# Nanobody variants against a glutaredoxin-related protein

Target, a glutaredoxin-related protein: MIKIYGMRTCPDCTFVDEQVVNDSRFEVIDIGEHVRNLKAFLKLRDNNPVFDDAKRHGYAGIPCFVLEDGRVTLSPEEVGLQSRDEKAPSCRLDGKGC

Starting nanobody, numbered sequentially along the chain: EVQLVESGGGLVQPGGSLRLSCAASGRLSGILIMAWYRQAPGKGRELVAGIYFDGETVYADSVKGRFTISRDNAKNTLYLQMNSLRPEDTAVYYCAALGLARSSGPGGKSLLRYYWGQGTLVTVSS

Modelled complex:
Amino acid sequence: MIKIYGMRTCPDCTFVDEQVVNDSRFEVIDIGEHVRNLKAFLKLRDNNPVFDDAKRHGYAGIPCFVLEDGRVTLSPEEVGLQSRDEKAPSCRLDGKGC
Amino acid sequence: EVQLVESGGGLVQPGGSLRLSCAASGRLSGILIMAWYRQAPGKGRELVAGIYFDGETVYADSVKGRFTISRDNAKNTLYLQMNSLRPEDTAVYYCAALGLARSSGPGGKSLLRYYWGQGTLVTVSS
């Protein structure tokens, strides 16, 4: 079962969540609903280099996908899903918003 | 945005007590964690105590049993009660908050932002 870490207030996360409704291959984990989920996500973010670019830009790094073998990706396409807006510009080089 | 303002630092003798306060203002709805960090001279900033959005607390091993973090939601104020103070507790203490925010503009992204106060000095010396 592939775990999807995200939050309901994240449009990229809800776009992905809609694609997996009633799909038993995926488990949606909301980091804002239970502290255990937030802790698990922060541990992933602190210990996986896939988050290095997100951290540099100030991005949360959600949605985040954890495969059954423990691999972590931030790309919905790597798990057969679509991104909400793959061409949305990074708003600032220094990690501040637009 | 979130503003954090600390108070309550000072000079205290070993074995003494202090209570730090951190007043939070601004857009508080996205805050997931509030915490106290400290930075001793010549050292990096380290976590002292934290409190999650559901009220669960965590403490550095060096302060367990001596320090207590708490939050008054009505006043939007974070506290650190420091008892049995030792010279090695001497540091600048910072209030911090971790929150989820969004970048501005079309196609904005979710951001994970740390907010910091200015710091308040605690000196433990006889």
């Amino acid at each position: 079962m592939i775990k999807i870490y995200g939050m309901r207030t994240c449009p990229d996360c809800t776009f992905v969540d809609e694609q997996v409704v009633n799909d038993s291959r995926f488990e949606v984990i909301d980091i804002g609903e239970h502290v255990r989920n937030l802790k698990a996500f922060l541990k992933l973010r602190d210990n996986n280099p896939v988050f290095d670019d997100a951290k540099r830009h100030g991005y949360a790094g959600i949605p985040c996908f954890v495969l059954e073998d423990g691999r972590v990706t931030l790309s919905p396409e790597e798990v057969g899903l679509q991104s909400r807006d793959e061409k949305a510009p990074s708003c600032r080089l220094d990690g501040k918003g637009c | 945005e979130v503003q954090l303002v600390e108070s309550g630092g000072g000079l205290v003798q070993p074995g003494g007590s202090l209570r730090l306060s951190c007043a939070a203002s601004g857009r508080l709805s996205g805050i997931l964690i509030m915490a106290w960090y400290r930075q001793a001279p010549g050292k990096g900033r380290e976590l002292v105590a934290g409190i999650y959005f559901d009220g669960e607390t965590v403490y550095a091993d060096s302060v367990k049993g001596r320090f207590t973090i708490s939050r008054d939601n009505a006043k939007n104020t974070l506290y650190l009660q420091m008892n049995s103070l030792r010279p090695e507790d001497t540091a600048v203490y910072y209030c911090a908050a971790l929150g989820l925010a969004r970048s501005s503009g079309p196609g904005g992204k979710s951001l994970l932002r740390y907010y910091w106060g200015q710091g308040t000095l605690v000196t433990v010396s006889s």

All structures and binding changes were predicted computationally rather than measured.

## Trial 1: S110M

In the model, S110M made the binder stickier toward the target. The CDR3 serine had formed only a backbone hydrogen bond with target A60. Methionine kept that bond and also packed against target loop residues C10 and I62, although binder G108 lost its hydrogen bond to target R84. The long, flexible side chain probably covered nonpolar surface that serine could not reach. S110M was carried forward.

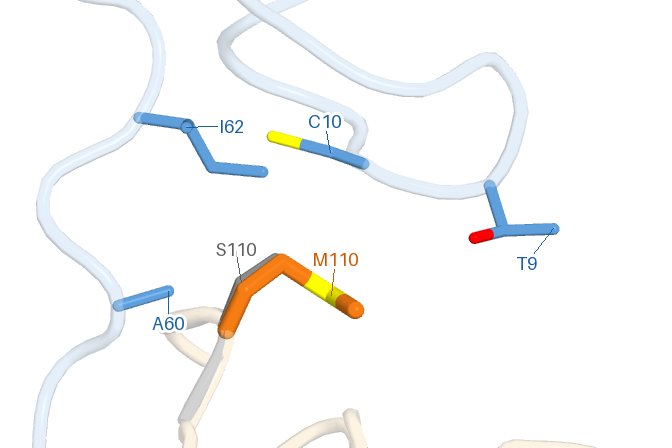
S110M near target T9, C10, A60 and I62, with the old side chain gray, the new one orange and target residues blue. Here and below, any dashes link polar atoms that lie close in one sampled model; the description keeps to bonds found in a majority of the models.

## Trial 2: G99I

Taken alone, G99I was predicted to tighten binding relative to the baseline. Neither residue at this CDR3 position touched the target consistently, and binder I33 lost contact with target L38, so the contacts did not explain the gain. Replacing a flexible glycine may have steadied the loop. G99I joined S110M in the baseline.

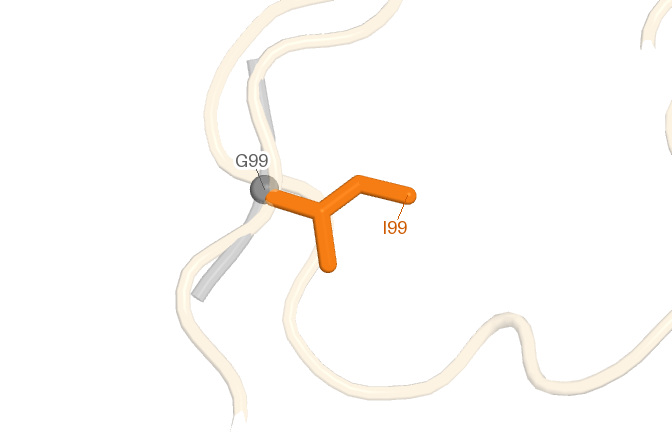
G99I, with no target residue close enough to be drawn.

## Trial 3: F53L

When the binder took on F53L, its predicted engagement with the target was severely impaired. The CDR2 phenylalanine had lain across target G32, E33, H34, V35 and L38, where a loop meets a helix. Leucine reached only G32, suggesting that this patch needed the broad ring. The salt bridge from binder E56 to target K39 also disappeared, as did the packing of binder M110 and L112 against target I62 and R45, respectively. The mutation was dropped.

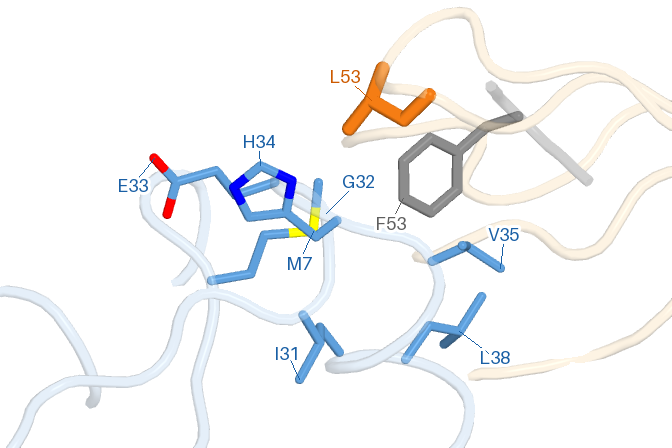
F53L with target G32, E33, H34, V35 and L38.

## Trial 4: M110V

The computed effect of M110V on binding was strongly negative. In the baseline, methionine touched target T9, C10 and I62. Valine retained only C10 and the backbone bond to A60, and renewed contact between binder I33 and target L38 did not compensate. Though hydrophobic, the branched valine was probably too short to span the site. M110 was retained.

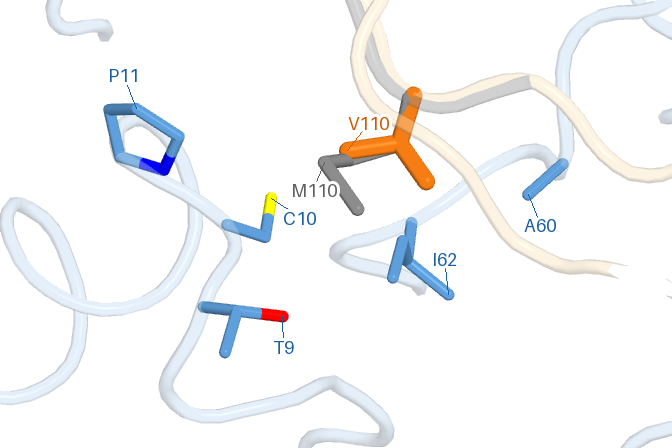
M110V beside target T9, C10, A60 and I62.

## Trial 5: L112F

Next to the baseline, the L112F variant was predicted to bind far worse. The CDR3 leucine had rested against target R45 and A60, with a backbone hydrogen bond to G58. Phenylalanine kept these and added target helix residues F41 and L42, so no lost contact accounted for the decline. The rigid ring may have crowded the helix. L112 stayed.

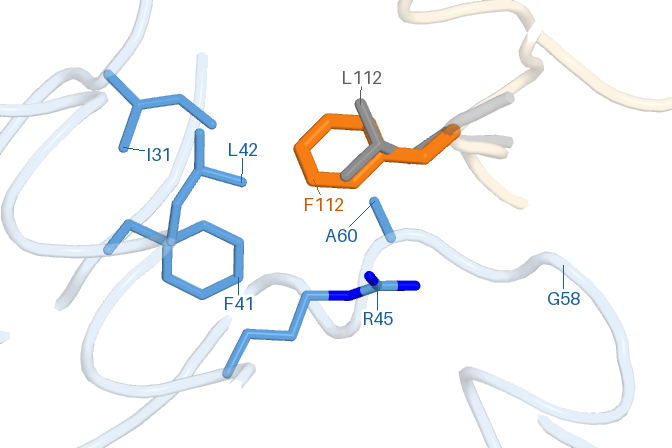
L112F among target F41, L42, R45, G58 and A60.

## Trial 6: Y52R

Y52R left the modelled binder much less sticky toward the target. The CDR2 tyrosine had covered V35, L38 and K39 on the target helix, whereas the variant could not be placed reliably. Losing the ring and bringing a positive charge near K39 were both plausible causes. The baseline was unchanged.

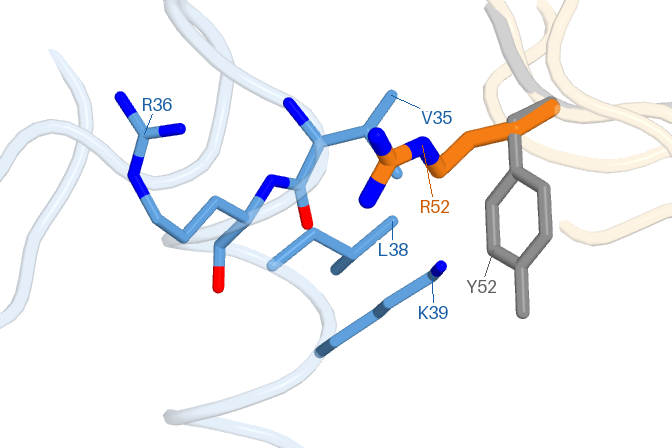
Y52R laid onto the baseline pose, with target V35, R36, L38 and K39.

## Trial 7: G107W

On its own, G107W was expected to leave binding about as tight as in the baseline. The CDR3 glycine had made a backbone hydrogen bond to target R84. Tryptophan preserved it and also leaned against target K87. This polar stretch near the end of the target chain probably offered a large ring little burial. The mutation was not kept.

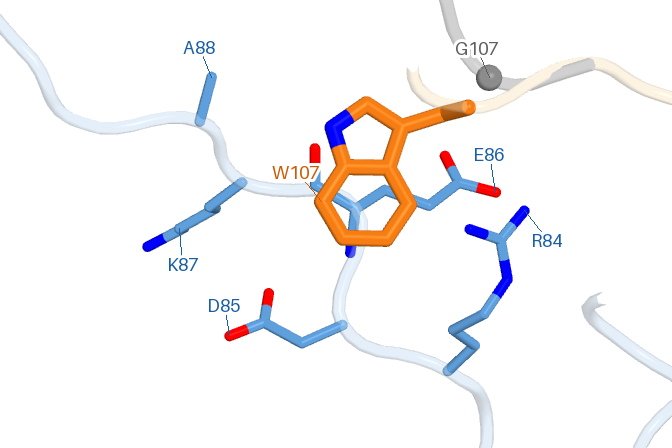
G107W alongside target R84, D85, E86, K87 and A88.

## Trial 8: L111F

With L111F in the binder, predicted engagement was impaired. The CDR3 leucine had packed against target Y59, and phenylalanine touched both Y59 and G58. The contacts alone did not explain the loss, though a flat ring may have fitted this loop less comfortably than leucine. L111 was retained.

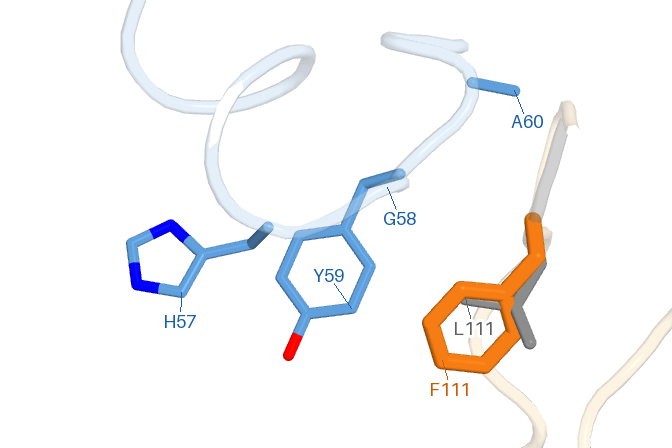
L111F near target H57, G58, Y59 and A60.

## Trial 9: M110Y

M110Y had a strongly negative effect on predicted binding. Methionine had fitted against target T9, C10 and I62, but the tyrosine variant gave no dependable binding geometry. Together with the serine and valine results, this suggested that the site favored a long, slender side chain over either a short one or a bulky ring. The baseline stood.

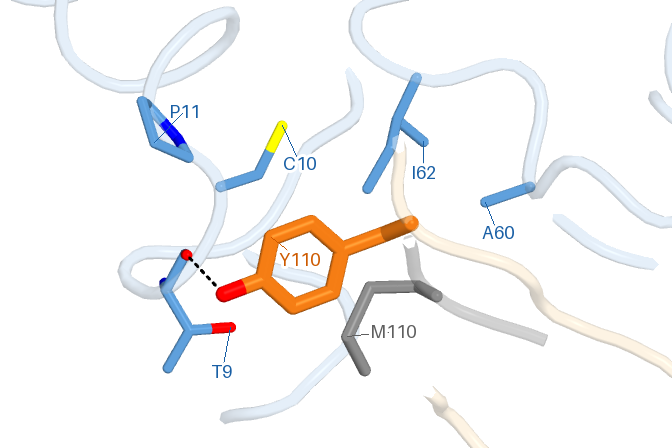
M110Y with target T9, C10, P11, A60 and I62.

## Trial 10: L112M

Compared with the baseline, the L112M variant was predicted to bind about equally well. Methionine kept leucine's contacts with target R45 and A60 and its backbone bond to G58, and additionally reached L42. Set beside L112F, this suggested that the site accepted nonpolar chains of roughly leucine's size more readily than a ring. L112M was not adopted.

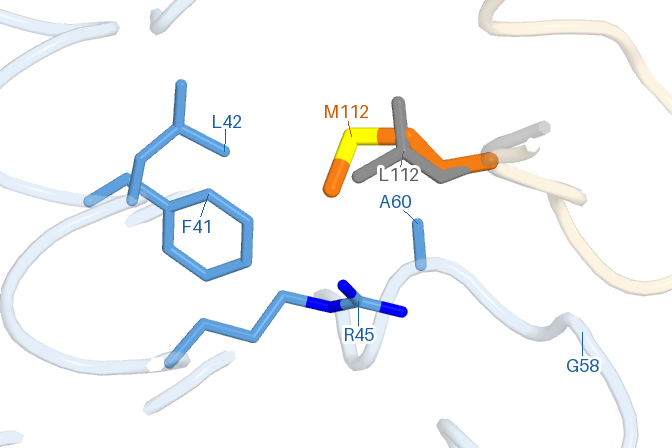
L112M beside target F41, L42, R45, G58 and A60.

## Trial 11: F53L and K109E

Together, F53L and K109E rendered the binder far less sticky in the model. Binder F53 had covered the target patch from G32 to L38, and K109 in CDR3 had lain against target Y59. The variant's position on the target was uncertain. Because F53L was already very damaging alone, the effect of reversing the charge at 109 could not be separated. Both mutations were dropped.

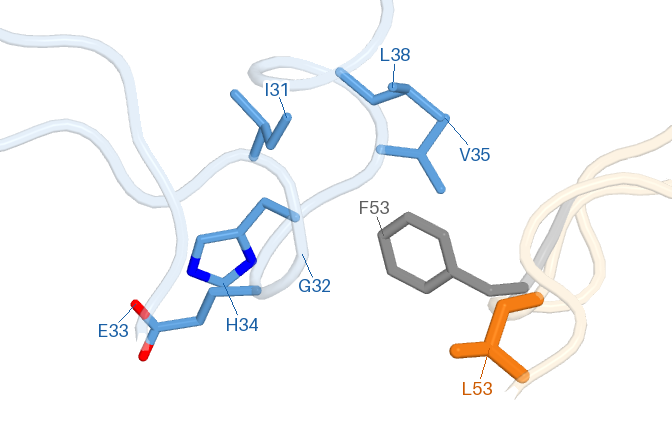
F53L laid onto the baseline pose, with target G32, E33, H34, V35 and L38.

## Trial 12: Y52F and G107W

Taken as a pair, Y52F and G107W were predicted to loosen binding relative to the baseline. F52 kept target V35 and K39 but lost L38, while W107 lacked the backbone bond to target R84 and only grazed R84 and A88. Since G107W alone had been neutral, Y52F was the likelier cause, perhaps because the tyrosine hydroxyl helped seat the ring. Neither mutation was kept.

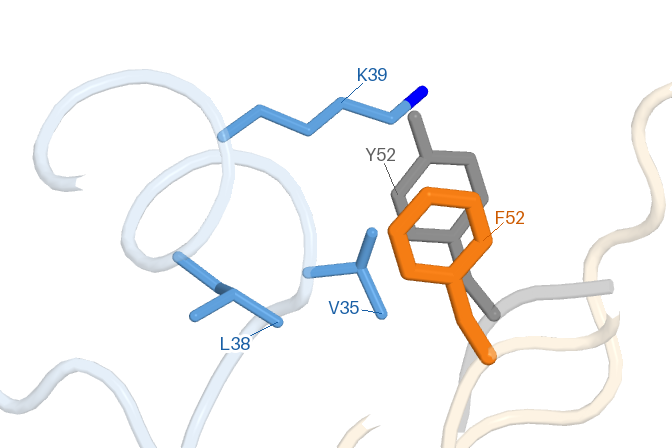
Y52F against target V35, L38 and K39.

## Trial 13: D54Y

Once the binder carried D54Y, its computed engagement was greatly impaired. The CDR2 aspartate had packed against target V35. Tyrosine instead formed a hydrogen bond to the backbone of target E33, and neighboring binder F53 lost its own contact with E33. The larger side chain may have disturbed the seating of F53. The mutation was discarded.

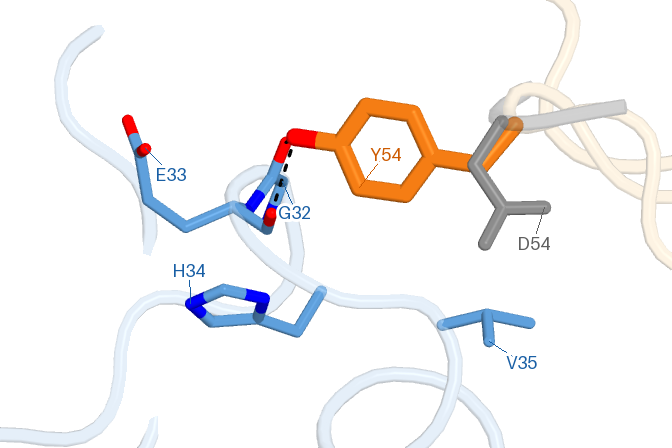
D54Y near target G32, E33, H34 and V35.

## Trial 14: R102L

The predicted effect of R102L on binding was roughly neutral. Arginine and leucine at this CDR3 position both rested on target P11, although binder G107 lost its hydrogen bond to target R84 in the variant. The proline contact apparently depended on a hydrocarbon segment, which both residues supplied, more than on charge. R102 remained in the baseline.

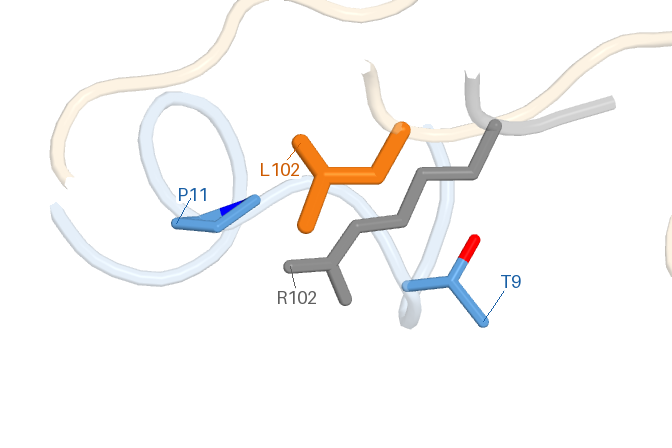
R102L with target T9 and P11.

## Trial 15: Y52Q and D54V

Relative to the baseline, the variant with Y52Q and D54V was predicted to bind much worse. Binder Y52 had contacted target V35, L38 and K39, and D54 had shared V35. No reliable arrangement emerged for the new complex. Removing the aromatic ring was a plausible cause, as with Y52R, but neither mutation was tested alone. Both were rejected.

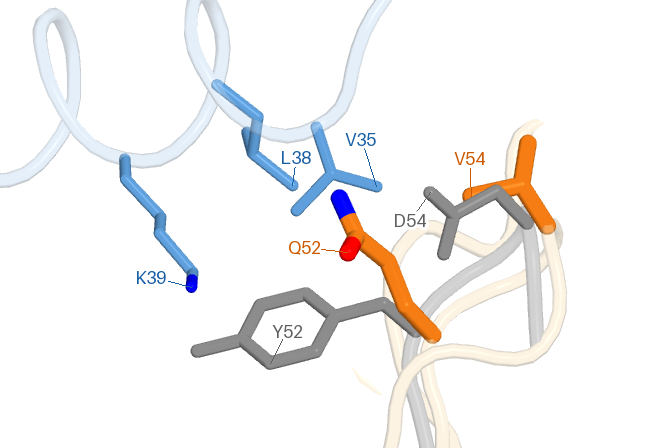
Y52Q and D54V laid onto the baseline pose, with target V35, L38 and K39.

## Trial 16: L98I

In the model, L98I made the binder far less sticky toward the target. The CDR3 leucine had only brushed target L42, and isoleucine made no consistent contact. So small a change did not readily explain so large a loss. Branching closer to the backbone may have altered the base of the loop. L98 was retained.

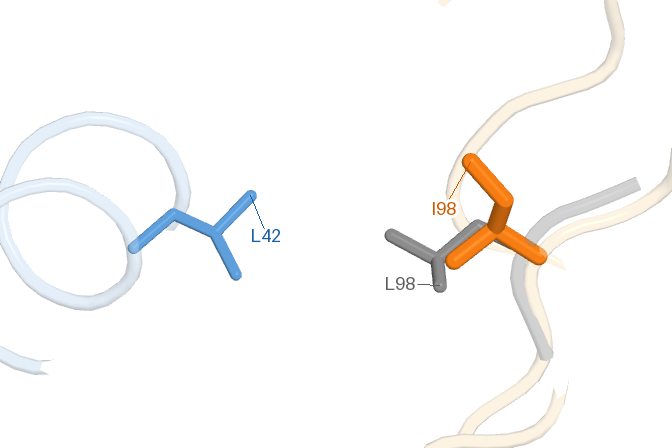
L98I near target L42.

## Trial 17: D54N and G107S

In combination, D54N and G107S were expected to give tighter binding than the baseline. N54 packed against target V35 as aspartate had, while S107 gave up the backbone bond to target R84 and only skimmed R84 and D85. The contacts did not explain the gain. Removing a negative charge near target E33 or restricting CDR3 flexibility could have helped, but neither mutation was isolated. Both were carried forward.

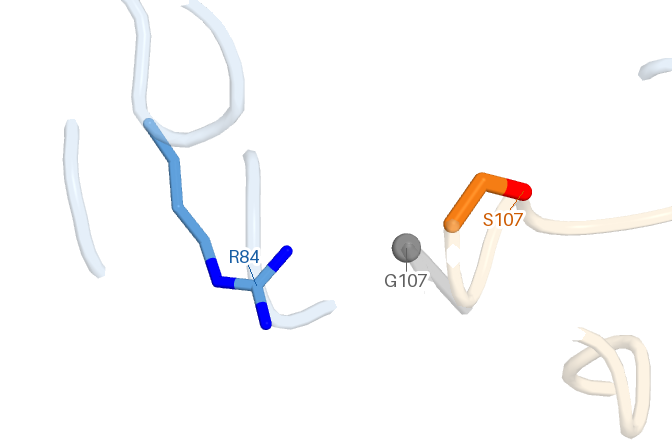
G107S beside target R84.

## Trial 18: L100W

When the binder took on L100W, its predicted engagement was sharply impaired. Both side chains at this CDR3 position touched target M7. Elsewhere, binder R113 gained contact with target G58, but binder F53 lost target H34, and binder M110 lost target T9 and I62. The bulky indole probably pushed those important side chains out of position. The mutation was dropped.

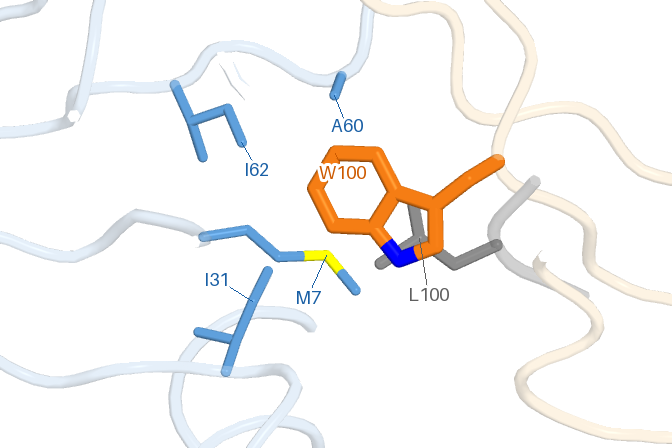
L100W among target M7, I31, A60 and I62.

## Final design and target preferences

The best design combined D54N, G99I, G107S and S110M. It was predicted to bind far better than the starting nanobody, with moderate confidence in the modelled interface.

Final sequence: EVQLVESGGGLVQPGGSLRLSCAASGRLSGILIMAWYRQAPGKGRELVAGIYFNGETVYADSVKGRFTISRDNAKNTLYLQMNSLRPEDTAVYYCAALILARSSGPSGKMLLRYYWGQGTLVTVSS

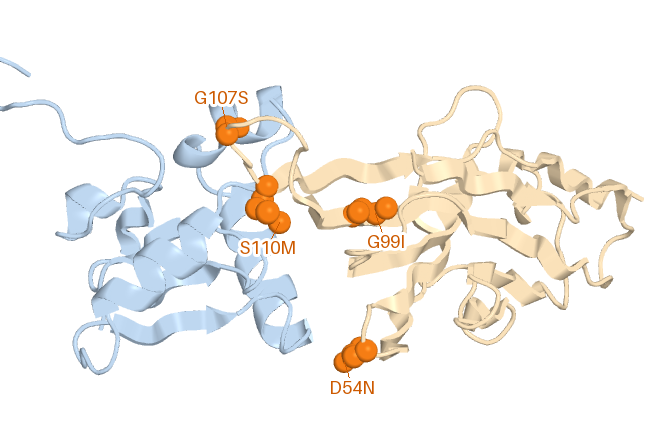
The final complex, with the target pale blue, the binder pale orange and the side chains that differ from the start as orange spheres.

The predictions favored an interface shared between CDR2 and CDR3. In CDR2, they favored tyrosine at 52 against target V35, L38 and K39, and phenylalanine at 53 across the adjoining loop. A small polar residue suited 54, while binder E56 supplied a salt bridge to target K39.

In CDR3, backbone hydrogen bonds from 110 and 112 held target A60 and G58. The preferred side chains were methionine at 110, reaching target T9, C10 and I62, leucine at 111 against target Y59, and leucine or methionine at 112. Leucine was also favored at 98 and 100, and isoleucine over glycine at 99. Positions 102 and 107 were more tolerant.

The predictions argued against removing the rings at 52 or 53, shortening the side chain at 110, placing isoleucine at 98, or introducing aromatic bulk at 54, 100, 110, 111 or 112. A side chain's fit appeared to matter more than how much of the target it touched.